Mutating an antibody Fv against a Butyricicoccus pullicaecorum spore coat protein

The target is a spore coat protein from Butyricicoccus pullicaecorum, possibly a single domain of it: MDYALYDKVQAELGMIADVYGKECKNIIDSACNDPVMRDALLDLTKATQNALNQLAGCISESLIASSK

Starting Fv (heavy-chain residues prefixed H:, light-chain L:, target residues unprefixed, each chain numbered sequentially): VH: EVQLVESGGGLVQPGGSLRLSCAASGFNIINYMIHWVRQAPGKGLEWVAAIYPRAGTTYYADSVKGRFTISADTSKNTAYLQMNSLRAEDTAVYYCSRLGLTPENAVWGQGTLVTVSS VL: DIQMTQSPSSLSASVGDRVTITCRASQDIYDALAWYQQKPGKAPKLLIYSATNLNSGVPSRFSGSRSGTDFTLTISSLQPEDFATYYCQQLQYLPLTFGQGTKVEIK

Here is the predicted structure of the unmutated complex.
């Protein structure tokens, strides 16, 4: 089982979710002064990051299955 | 912060059984391979087993195949090592770990001692 | 399976000595090699990742190099806190395998 390939794919997919989160936070911090709305947008950002991490998991699962 | 904590070690007779736990915090184990690595007293490190919890895919060292079962409960963020038909040569400190090519994937627990003795 | 042949199994050295530890892989593992330091009663500590990269917080006297399937950990000037056991680990293919270790002792 090619473990280095698994590890590389995990790192690259995780980076995508991190970049998305940072960009969303910068937009929210610059555009939103309402504390209630700001918290809701940050929660939506986190929910979206969780979805991206789940997609990364599905891709990794497919790679593990195909390497057999 | 990312942590792994082992528990469940102890003294057991040859032929006995023991279940080790590896509780993870700071990350979701469903997305990572979790490893067990053991070290017999005064000896080197030996890889034992791995699980990818999302797929349920498991891997074992030849020395433990058929006797040990690695599993995960993602709702508890915990991996397990069920050890059956224990032998004296299974005596070791058992570490759980998340391993990879970057420093973020060099996570080791403190280890739990398993002693197999009459 | 990939065998990691680590040498020497033990060595005696004095503070200030240059220490070299080698691992040879039985087949190509590219740069997928880690070096660990382990002190008694503790989990292994990562020193070098991806064969040559120094982990954050590890002193610059530690270095790693690669030539084909031959890997080297070097301690340029041994310090009192460096007396420990060192392991290489390959991470290219499962099963993940370790060298047998090198115990560095006070002369």
């Amino acid at each position: 089982m090619d473990y280095a390939l698994y590890d590389k794919v995990q790192a690259e997919l995780g980076m995508i979710a991190d970049v998305y989160g940072k960009e969303c936070k910068n937009i929210i911090d610059s555009a939103c002064n309402d504390p209630v709305m700001r918290d809701a947008l940050l929660d939506l950002t986190k929910a979206t990051q969780n979805a991206l991490n789940q997609l990364a998991g599905c891709i990794s699962e497919s790679l593990i299955a195909s390497s057999k | 912060e990312v942590q792994l904590v082992e528990s469940g070690g102890g003294l057991v007779q040859p032929g006995g059984s023991l279940r080790l736990s590896c509780a993870a915090s700071g990350f979701n184990i469903i997305n990572y391979m979790i490893h067990w690595v053991r070290q017999a007293p005064g000896k080197g490190l030996e890889w034992v087993a791995a699980i990818y919890p999302r797929a349920g895919t498991t891997y074992y060292a030849d020395s433990v195949k058929g006797r040990f079962t690695i599993s995960a409960d993602t709702s508890k963020n915990t991996a397990y090592l069920q050890m059956n038909s224990l032998r004296a040569e299974d005596t070791a400190v058992y570490y759980c770990s998340r391993l990879g090519l970057t420093p973020e994937n060099a996570v080791w627990g403190q280890g739990t001692l398993v002693t197999v003795s009459s | 399976d990939i065998q990691m042949t680590q040498s020497p199994s033990s060595l005696s050295a004095s503070v200030g000595d240059r220490v070299t530890i080698t691992c040879r892989a039985s087949q190509d593992i590219y740069d997928a090699l880690a070096w660990y330091q382990q002190k008694p009663g503790k989990a292994p500590k990562l020193l070098i990742y991806s064969a040559t990269n120094l982990n954050s917080g590890v002193p610059s006297r530690f270095s790693g190099s690669r030539s084909g399937t031959d890997f080297t950990l070097t301690i340029s000037s041994l310090q009192p806190e460096d007396f420990a056991t060192y392991y290489c680990q390959q991470l290219q293919y499962l099963p993940l395998t370790f060298g047998q270790g090198t115990k560095v002792e006070i002369k």

All structures and binding effects described here are computed, and none has been measured.

Trial 1 is H:Tyr59→Gln, and predicted affinity is essentially unchanged. The tyrosine rests against Met1 and Lys68, whereas the glutamine only grazes Met1, so this packing seems to contribute little. The starting Fv remains the working design.

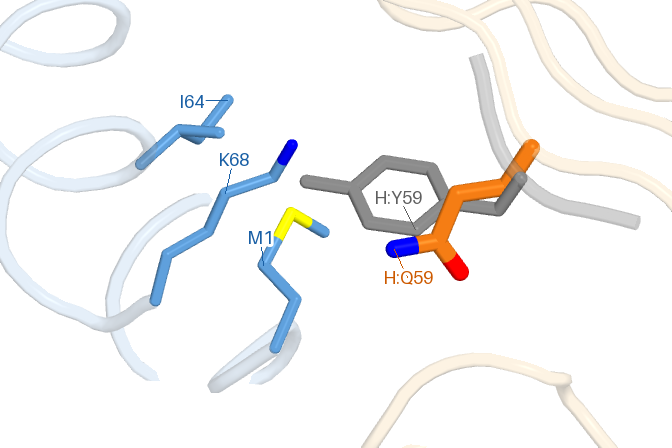
H:Tyr59→Gln near target Met1, Ile64 and Lys68, with the old side chain gray, the new one orange and target residues blue. In every panel, a dashed line is a polar contact in that particular model; the discussion ignores those that don't recur across predictions.

Trial 2 combines H:Ala55→Asn + H:Leu101→Lys + L:Gln92→Phe. Predicted affinity increases. L:Phe92 gives up a hydrogen bond to Asp2 but lies against Ala4 and keeps the backbone bonds to Tyr3 and Ala4. H:Lys101 retains the backbone bond to Asp7 without the leucine's packing, and H:Asn55 touches Glu61 as the alanine did.

Elsewhere, H:Arg54 gains a salt bridge to Glu61 and contact with Cys58, H:Tyr32 meets Gln10, and L:Leu91 loosens from Tyr3 and Ala4. Better charge pairing may help, but no single mutation can be credited. All three enter the working design.

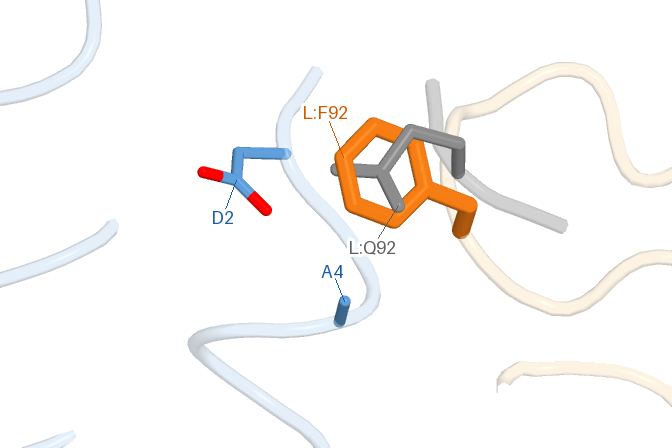
L:Gln92→Phe beside target Asp2 and Ala4.

In trial 3, H:Tyr52→Met, predicted affinity is lower. The CDR-H2 tyrosine covers Tyr6, Ser60, Glu61 and Ile64 and hydrogen-bonds to the Gly57 backbone. Methionine reaches only Tyr6 and Glu61, and neighboring contacts with Cys58 and Ile64 also fade. A broad ring probably fills this helical surface better than a flexible chain, and tyrosine stays.

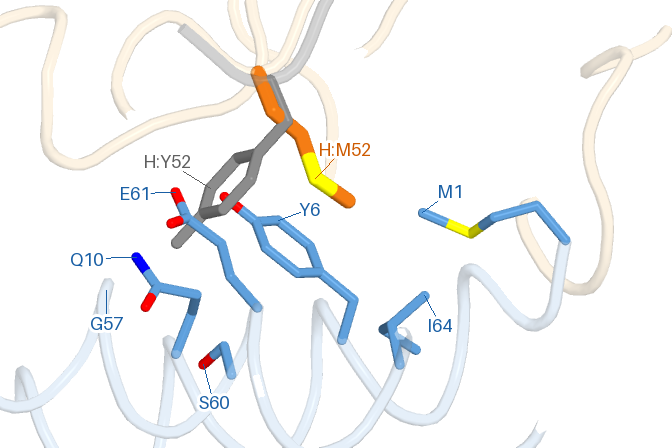
H:Tyr52→Met among target Tyr6, Gly57, Ser60, Glu61 and Ile64.

Trial 4, H:Asn28→Thr + H:Tyr32→Asn + L:Leu94→Tyr, underperforms badly in silico and is dropped. The variant has no reliable bound pose. In the working design, H:Asn28 only brushes Gln54, H:Tyr32 leans on Gln10, and L:Leu94 sits against Met1 and Tyr3 with a backbone bond to Met1. A tyrosine might crowd the target's N-terminus, though the mutations cannot be separated.

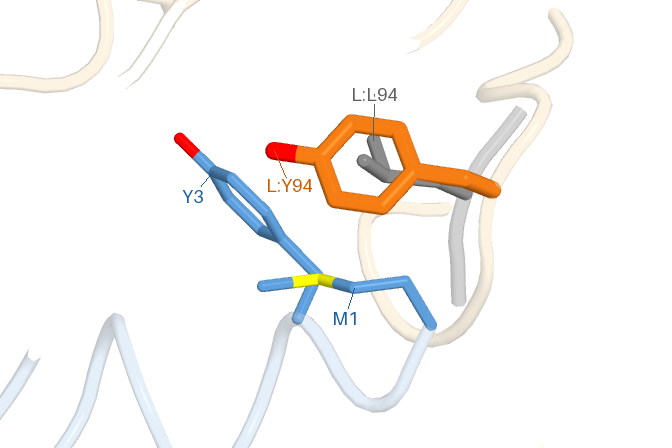
L:Leu94→Tyr near target Met1 and Tyr3, overlaid on the working design's pose.

Trial 5 makes L:Leu91→Tyr alone, and predicted affinity decreases sharply. The leucine touches Tyr3 and Ala4 only lightly, yet with tyrosine the complex cannot be modelled with confidence. There may be no room for a ring at this part of CDR-L3. Leucine is retained.

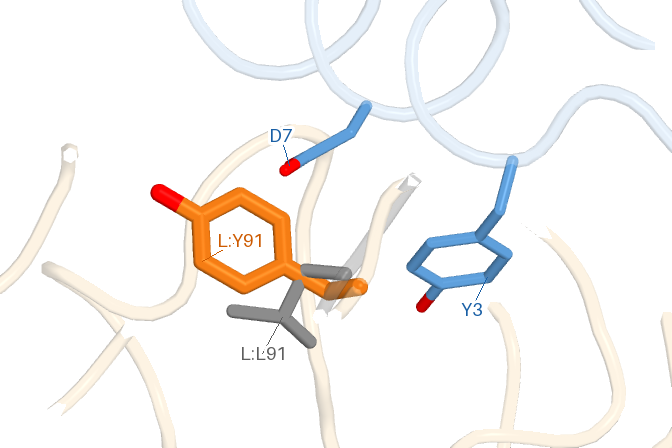
L:Leu91→Tyr near target Tyr3 and Asp7, overlaid on the working design's pose.

With trial 6, H:Tyr52→Asn + H:Thr102→Glu, predicted affinity decreases. H:Asn52 just reaches Tyr6, leaving the rest of the ring's footprint uncovered. H:Thr102 was marginal against Ala11, and the glutamate finds no lasting partner. Losing the ring is the likelier cause, given trial 3. Neither mutation is kept.

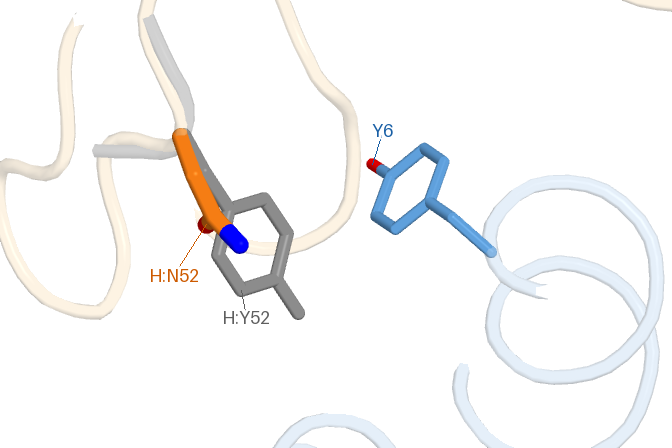
H:Tyr52→Asn beside target Tyr6, with the earlier binder overlaid on the new pose.

Trial 7 pairs H:Asn31→Asp + L:Tyr93→Val. Predicted affinity is much lower, and no dependable pose emerges. H:Asn31 normally makes a backbone hydrogen bond to Gln10 and nestles against Asn53, Gln54 and Gly57, while L:Tyr93 lies over Met1 and Asp2. A negative charge on that neutral patch could be costly, as could removing the ring. The pair is discarded.

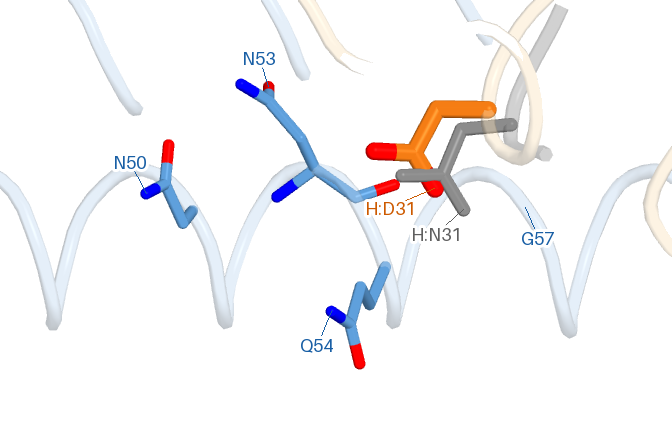
H:Asn31→Asp near target Asn50, Asn53, Gln54 and Gly57, overlaid on the working design's pose.

Trial 8, H:Asn31→Ser + H:Asn55→Tyr + H:Leu99→Phe, falls far below the working design in silico and is set aside. Its placement on the target is uncertain. The mutations shorten the residue facing Gly57, add bulk beside Glu61, and enlarge a CDR-H3 residue whose backbone bonds to Tyr3. Any of these could disturb the fit.

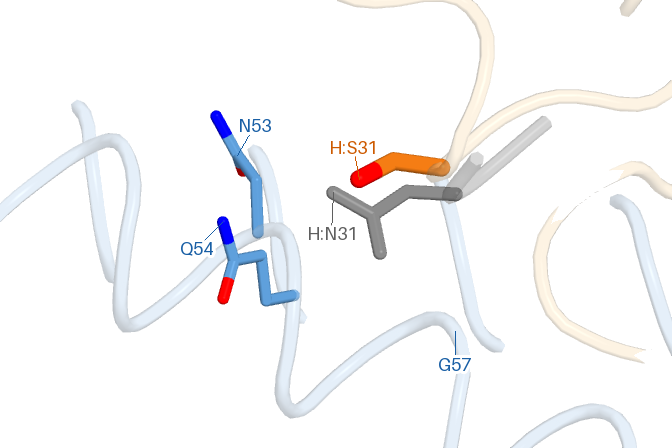
H:Asn31→Ser with target Asn53, Gln54 and Gly57.

For trial 9, H:Leu99→Phe + H:Lys101→Asp + L:Leu94→Asn, predicted affinity decreases steeply, again without a trustworthy pose. Aspartate would put a like charge near Asp7, and asparagine would place a polar group against Met1 and Tyr3. H:Phe99, shared with trial 8, is also suspect but is not isolated. None is carried forward.

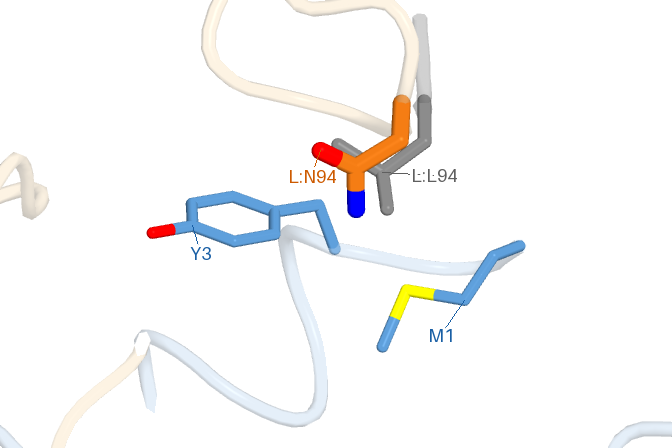
L:Leu94→Asn near target Met1 and Tyr3, overlaid on the working design's pose.

Trial 10 is L:Tyr93→Phe, which underperforms in silico. Both rings cover Met1 and Asp2, and the one contact lost is elsewhere, between H:Met33 and Ile64. The contacts do not explain why the hydroxyl matters. Tyrosine stays.

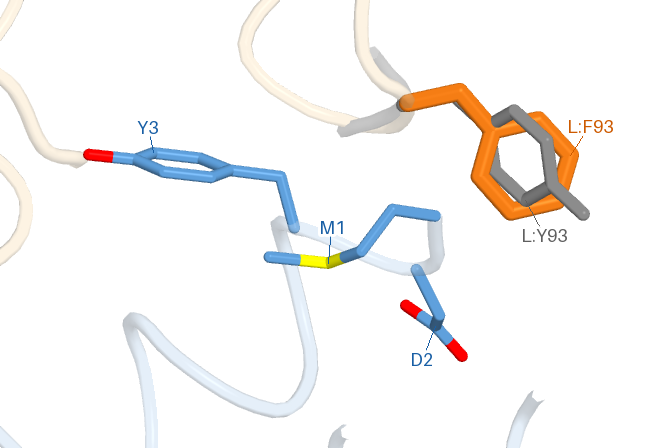
L:Tyr93→Phe beside target Met1, Asp2 and Tyr3.

In trial 11, H:Tyr32→Arg, predicted affinity is higher. The CDR-H1 tyrosine merely packs against Gln10, while arginine both packs and hydrogen-bonds to it. A long, flexible donor apparently suits this amide. H:Tyr52 also settles onto Gly57, and H:Asn105 gains a hydrogen bond to Asp7. The arginine joins the working design.

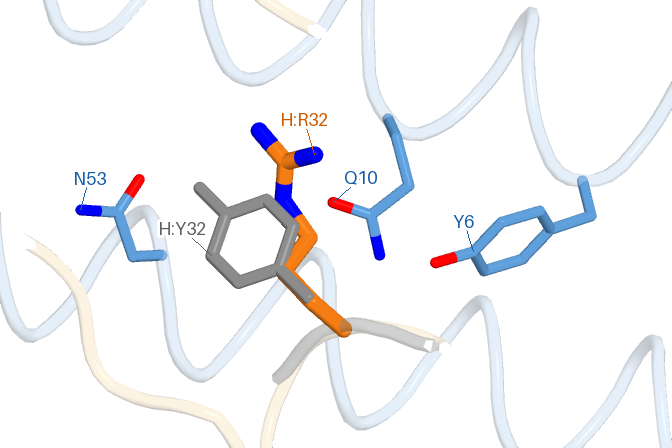
H:Tyr32→Arg with target Tyr6, Gln10 and Asn53.

Trial 12 brings H:Asn31→Tyr + H:Asn55→Ala + H:Thr57→Ile, and predicted affinity is far lower. H:Ala55 and H:Ile57 preserve the contacts with Glu61 and Ile64, respectively. H:Tyr31 keeps the backbone bond to Gln10 but lies on Asn53 and Gln54 instead of Gly57, and H:Tyr52 loses its packing there too. The working design stands.

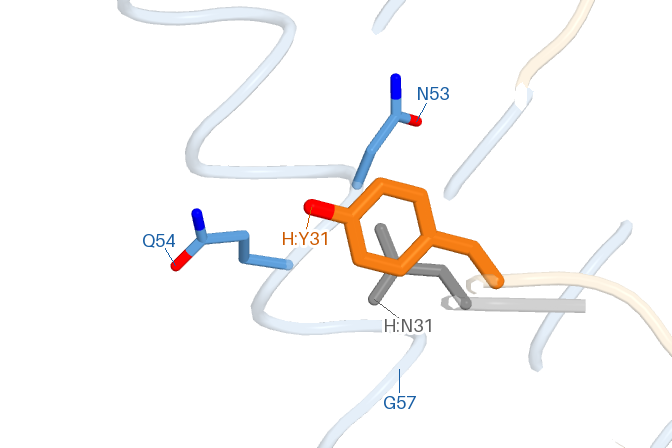
H:Asn31→Tyr with target Asn53, Gln54 and Gly57.

Trial 13 tests H:Asn31→Tyr by itself. Predicted affinity decreases heavily, with the same shifts away from Gly57, so this mutation is enough to account for trial 12. Glycine lets a partner approach the helix closely, and the bulky ring may prevent that approach. Asparagine is retained.

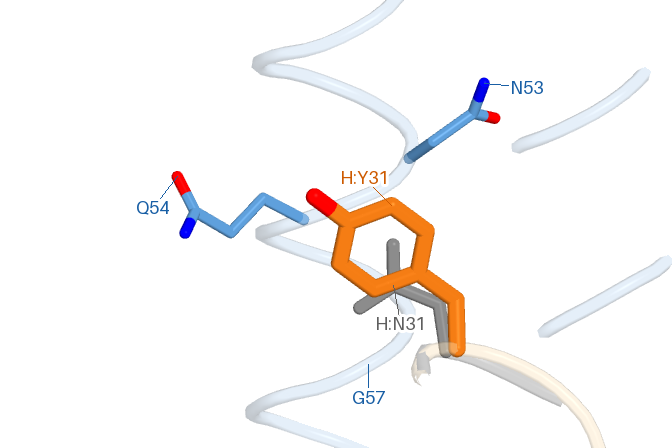
The single mutation H:Asn31→Tyr facing target Asn53, Gln54 and Gly57.

Trial 14, H:Tyr52→Phe + H:Ala106→Gln, outperforms the working design in silico. Phenylalanine cannot hydrogen-bond to the Gly57 backbone, but it maintains packing on Gly57, Ser60, Glu61 and Ile64 and picks up Tyr6. Together with trials 3 and 6, this suggests that the ring matters more than its hydroxyl. Neither residue at H:106 holds a target contact, although an indirect contribution is possible. Both mutations are adopted.

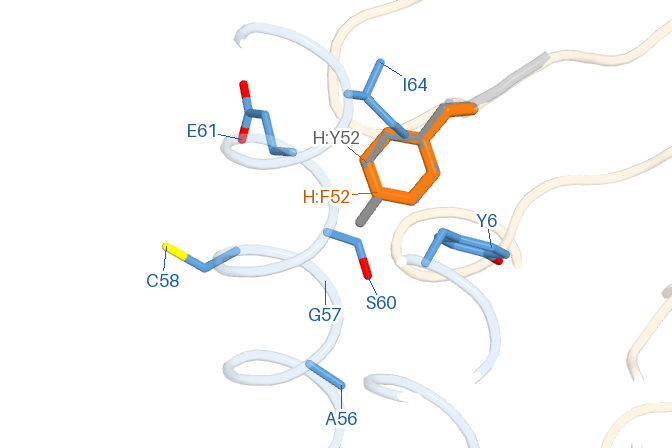
H:Tyr52→Phe among target Tyr6, Gly57, Ser60, Glu61 and Ile64.

Trial 15 is H:Thr102→Met + L:Leu94→Met, and predicted affinity holds about level. H:102 still only skims Ala11. L:Met94 reproduces the leucine's backbone bond to Met1 and its packing on Met1 and Tyr3, as might be expected of a similar hydrophobic chain. The pair is not adopted.

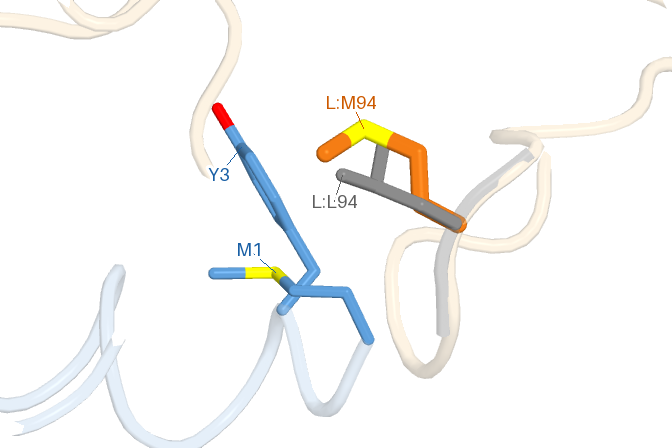
L:Leu94→Met beside target Met1 and Tyr3.

Trial 16, H:Asn105→Ser + L:Leu94→Met, performs comparably to the working design in silico and does not replace it. The methionine again mimics leucine. The shorter serine loses the hydrogen bond to Asp7 and only brushes Asp7 and Ala11, so that bond appears dispensable here.

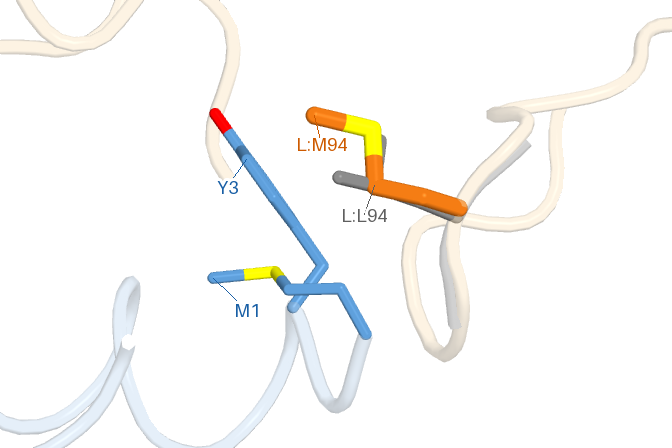
L:Leu94→Met, in the H:Ser105 variant, with target Met1 and Tyr3.

With trial 17, H:Asn31→Tyr + H:Phe52→Tyr + H:Arg54→Gly, predicted affinity is much lower. H:Tyr52 recovers the bond to the Gly57 backbone, and H:Tyr31 lies on Gln54 and Gly57. Glycine forfeits the arginine's salt bridge to Glu61 and its packing on Gly57 and Cys58. That loss plausibly hurts, but H:Tyr31 is already damaging alone, so the costs cannot be apportioned. The variant is dropped.

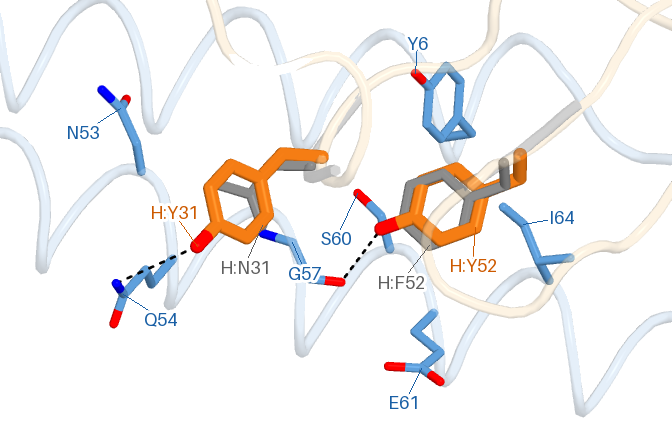
H:Phe52→Tyr and H:Asn31→Tyr with target Tyr6, Asn53, Gln54, Gly57, Ser60, Glu61 and Ile64.

The best design overall comes from trial 14 and carries H:Tyr32→Arg + H:Tyr52→Phe + H:Ala55→Asn + H:Leu101→Lys + H:Ala106→Gln + L:Gln92→Phe. Its predicted affinity is far higher than the starting Fv's, and its modelled interface is moderately confident.

Final sequence: VH: EVQLVESGGGLVQPGGSLRLSCAASGFNIINRMIHWVRQAPGKGLEWVAAIFPRNGTTYYADSVKGRFTISADTSKNTAYLQMNSLRAEDTAVYYCSRLGKTPENQVWGQGTLVTVSS VL: DIQMTQSPSSLSASVGDRVTITCRASQDIYDALAWYQQKPGKAPKLLIYSATNLNSGVPSRFSGSRSGTDFTLTISSLQPEDFATYYCQQLFYLPLTFGQGTKVEIK

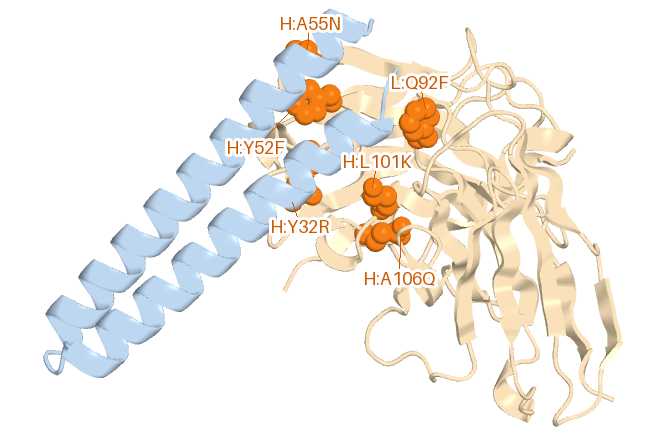
The final complex, with the target pale blue, the binder pale orange and side chains that differ from the start shown as orange spheres.

At the target's N-terminus, the predictions favor backbone hydrogen bonds from CDR-L3 backed by nonpolar packing: phenylalanine at L:92 against Ala4, tyrosine at L:93 over Met1 and Asp2, and leucine or methionine at L:94. Tyr3 is further enclosed by H:Met33, H:His35 and L:Leu96, none of which was varied. Along the first helix, Gln10 favors a long hydrogen-bond donor such as H:Arg32, while Asp7 is held by the backbone of H:Lys101.

On the helix from Asn53 to Ile64, the predictions favor an aromatic ring at H:52, a compact asparagine at H:31 beside Gly57, and an arginine at H:54 paired with Glu61. H:59, H:102 and H:105 appear more forgiving. They most clearly disfavor tyrosine at H:31 or L:91, followed by loss of the H:52 ring or the L:93 hydroxyl. Phenylalanine at H:99, aspartate at H:31 or H:101, and tyrosine or asparagine at L:94 also warrant caution, though they appear only in combinations.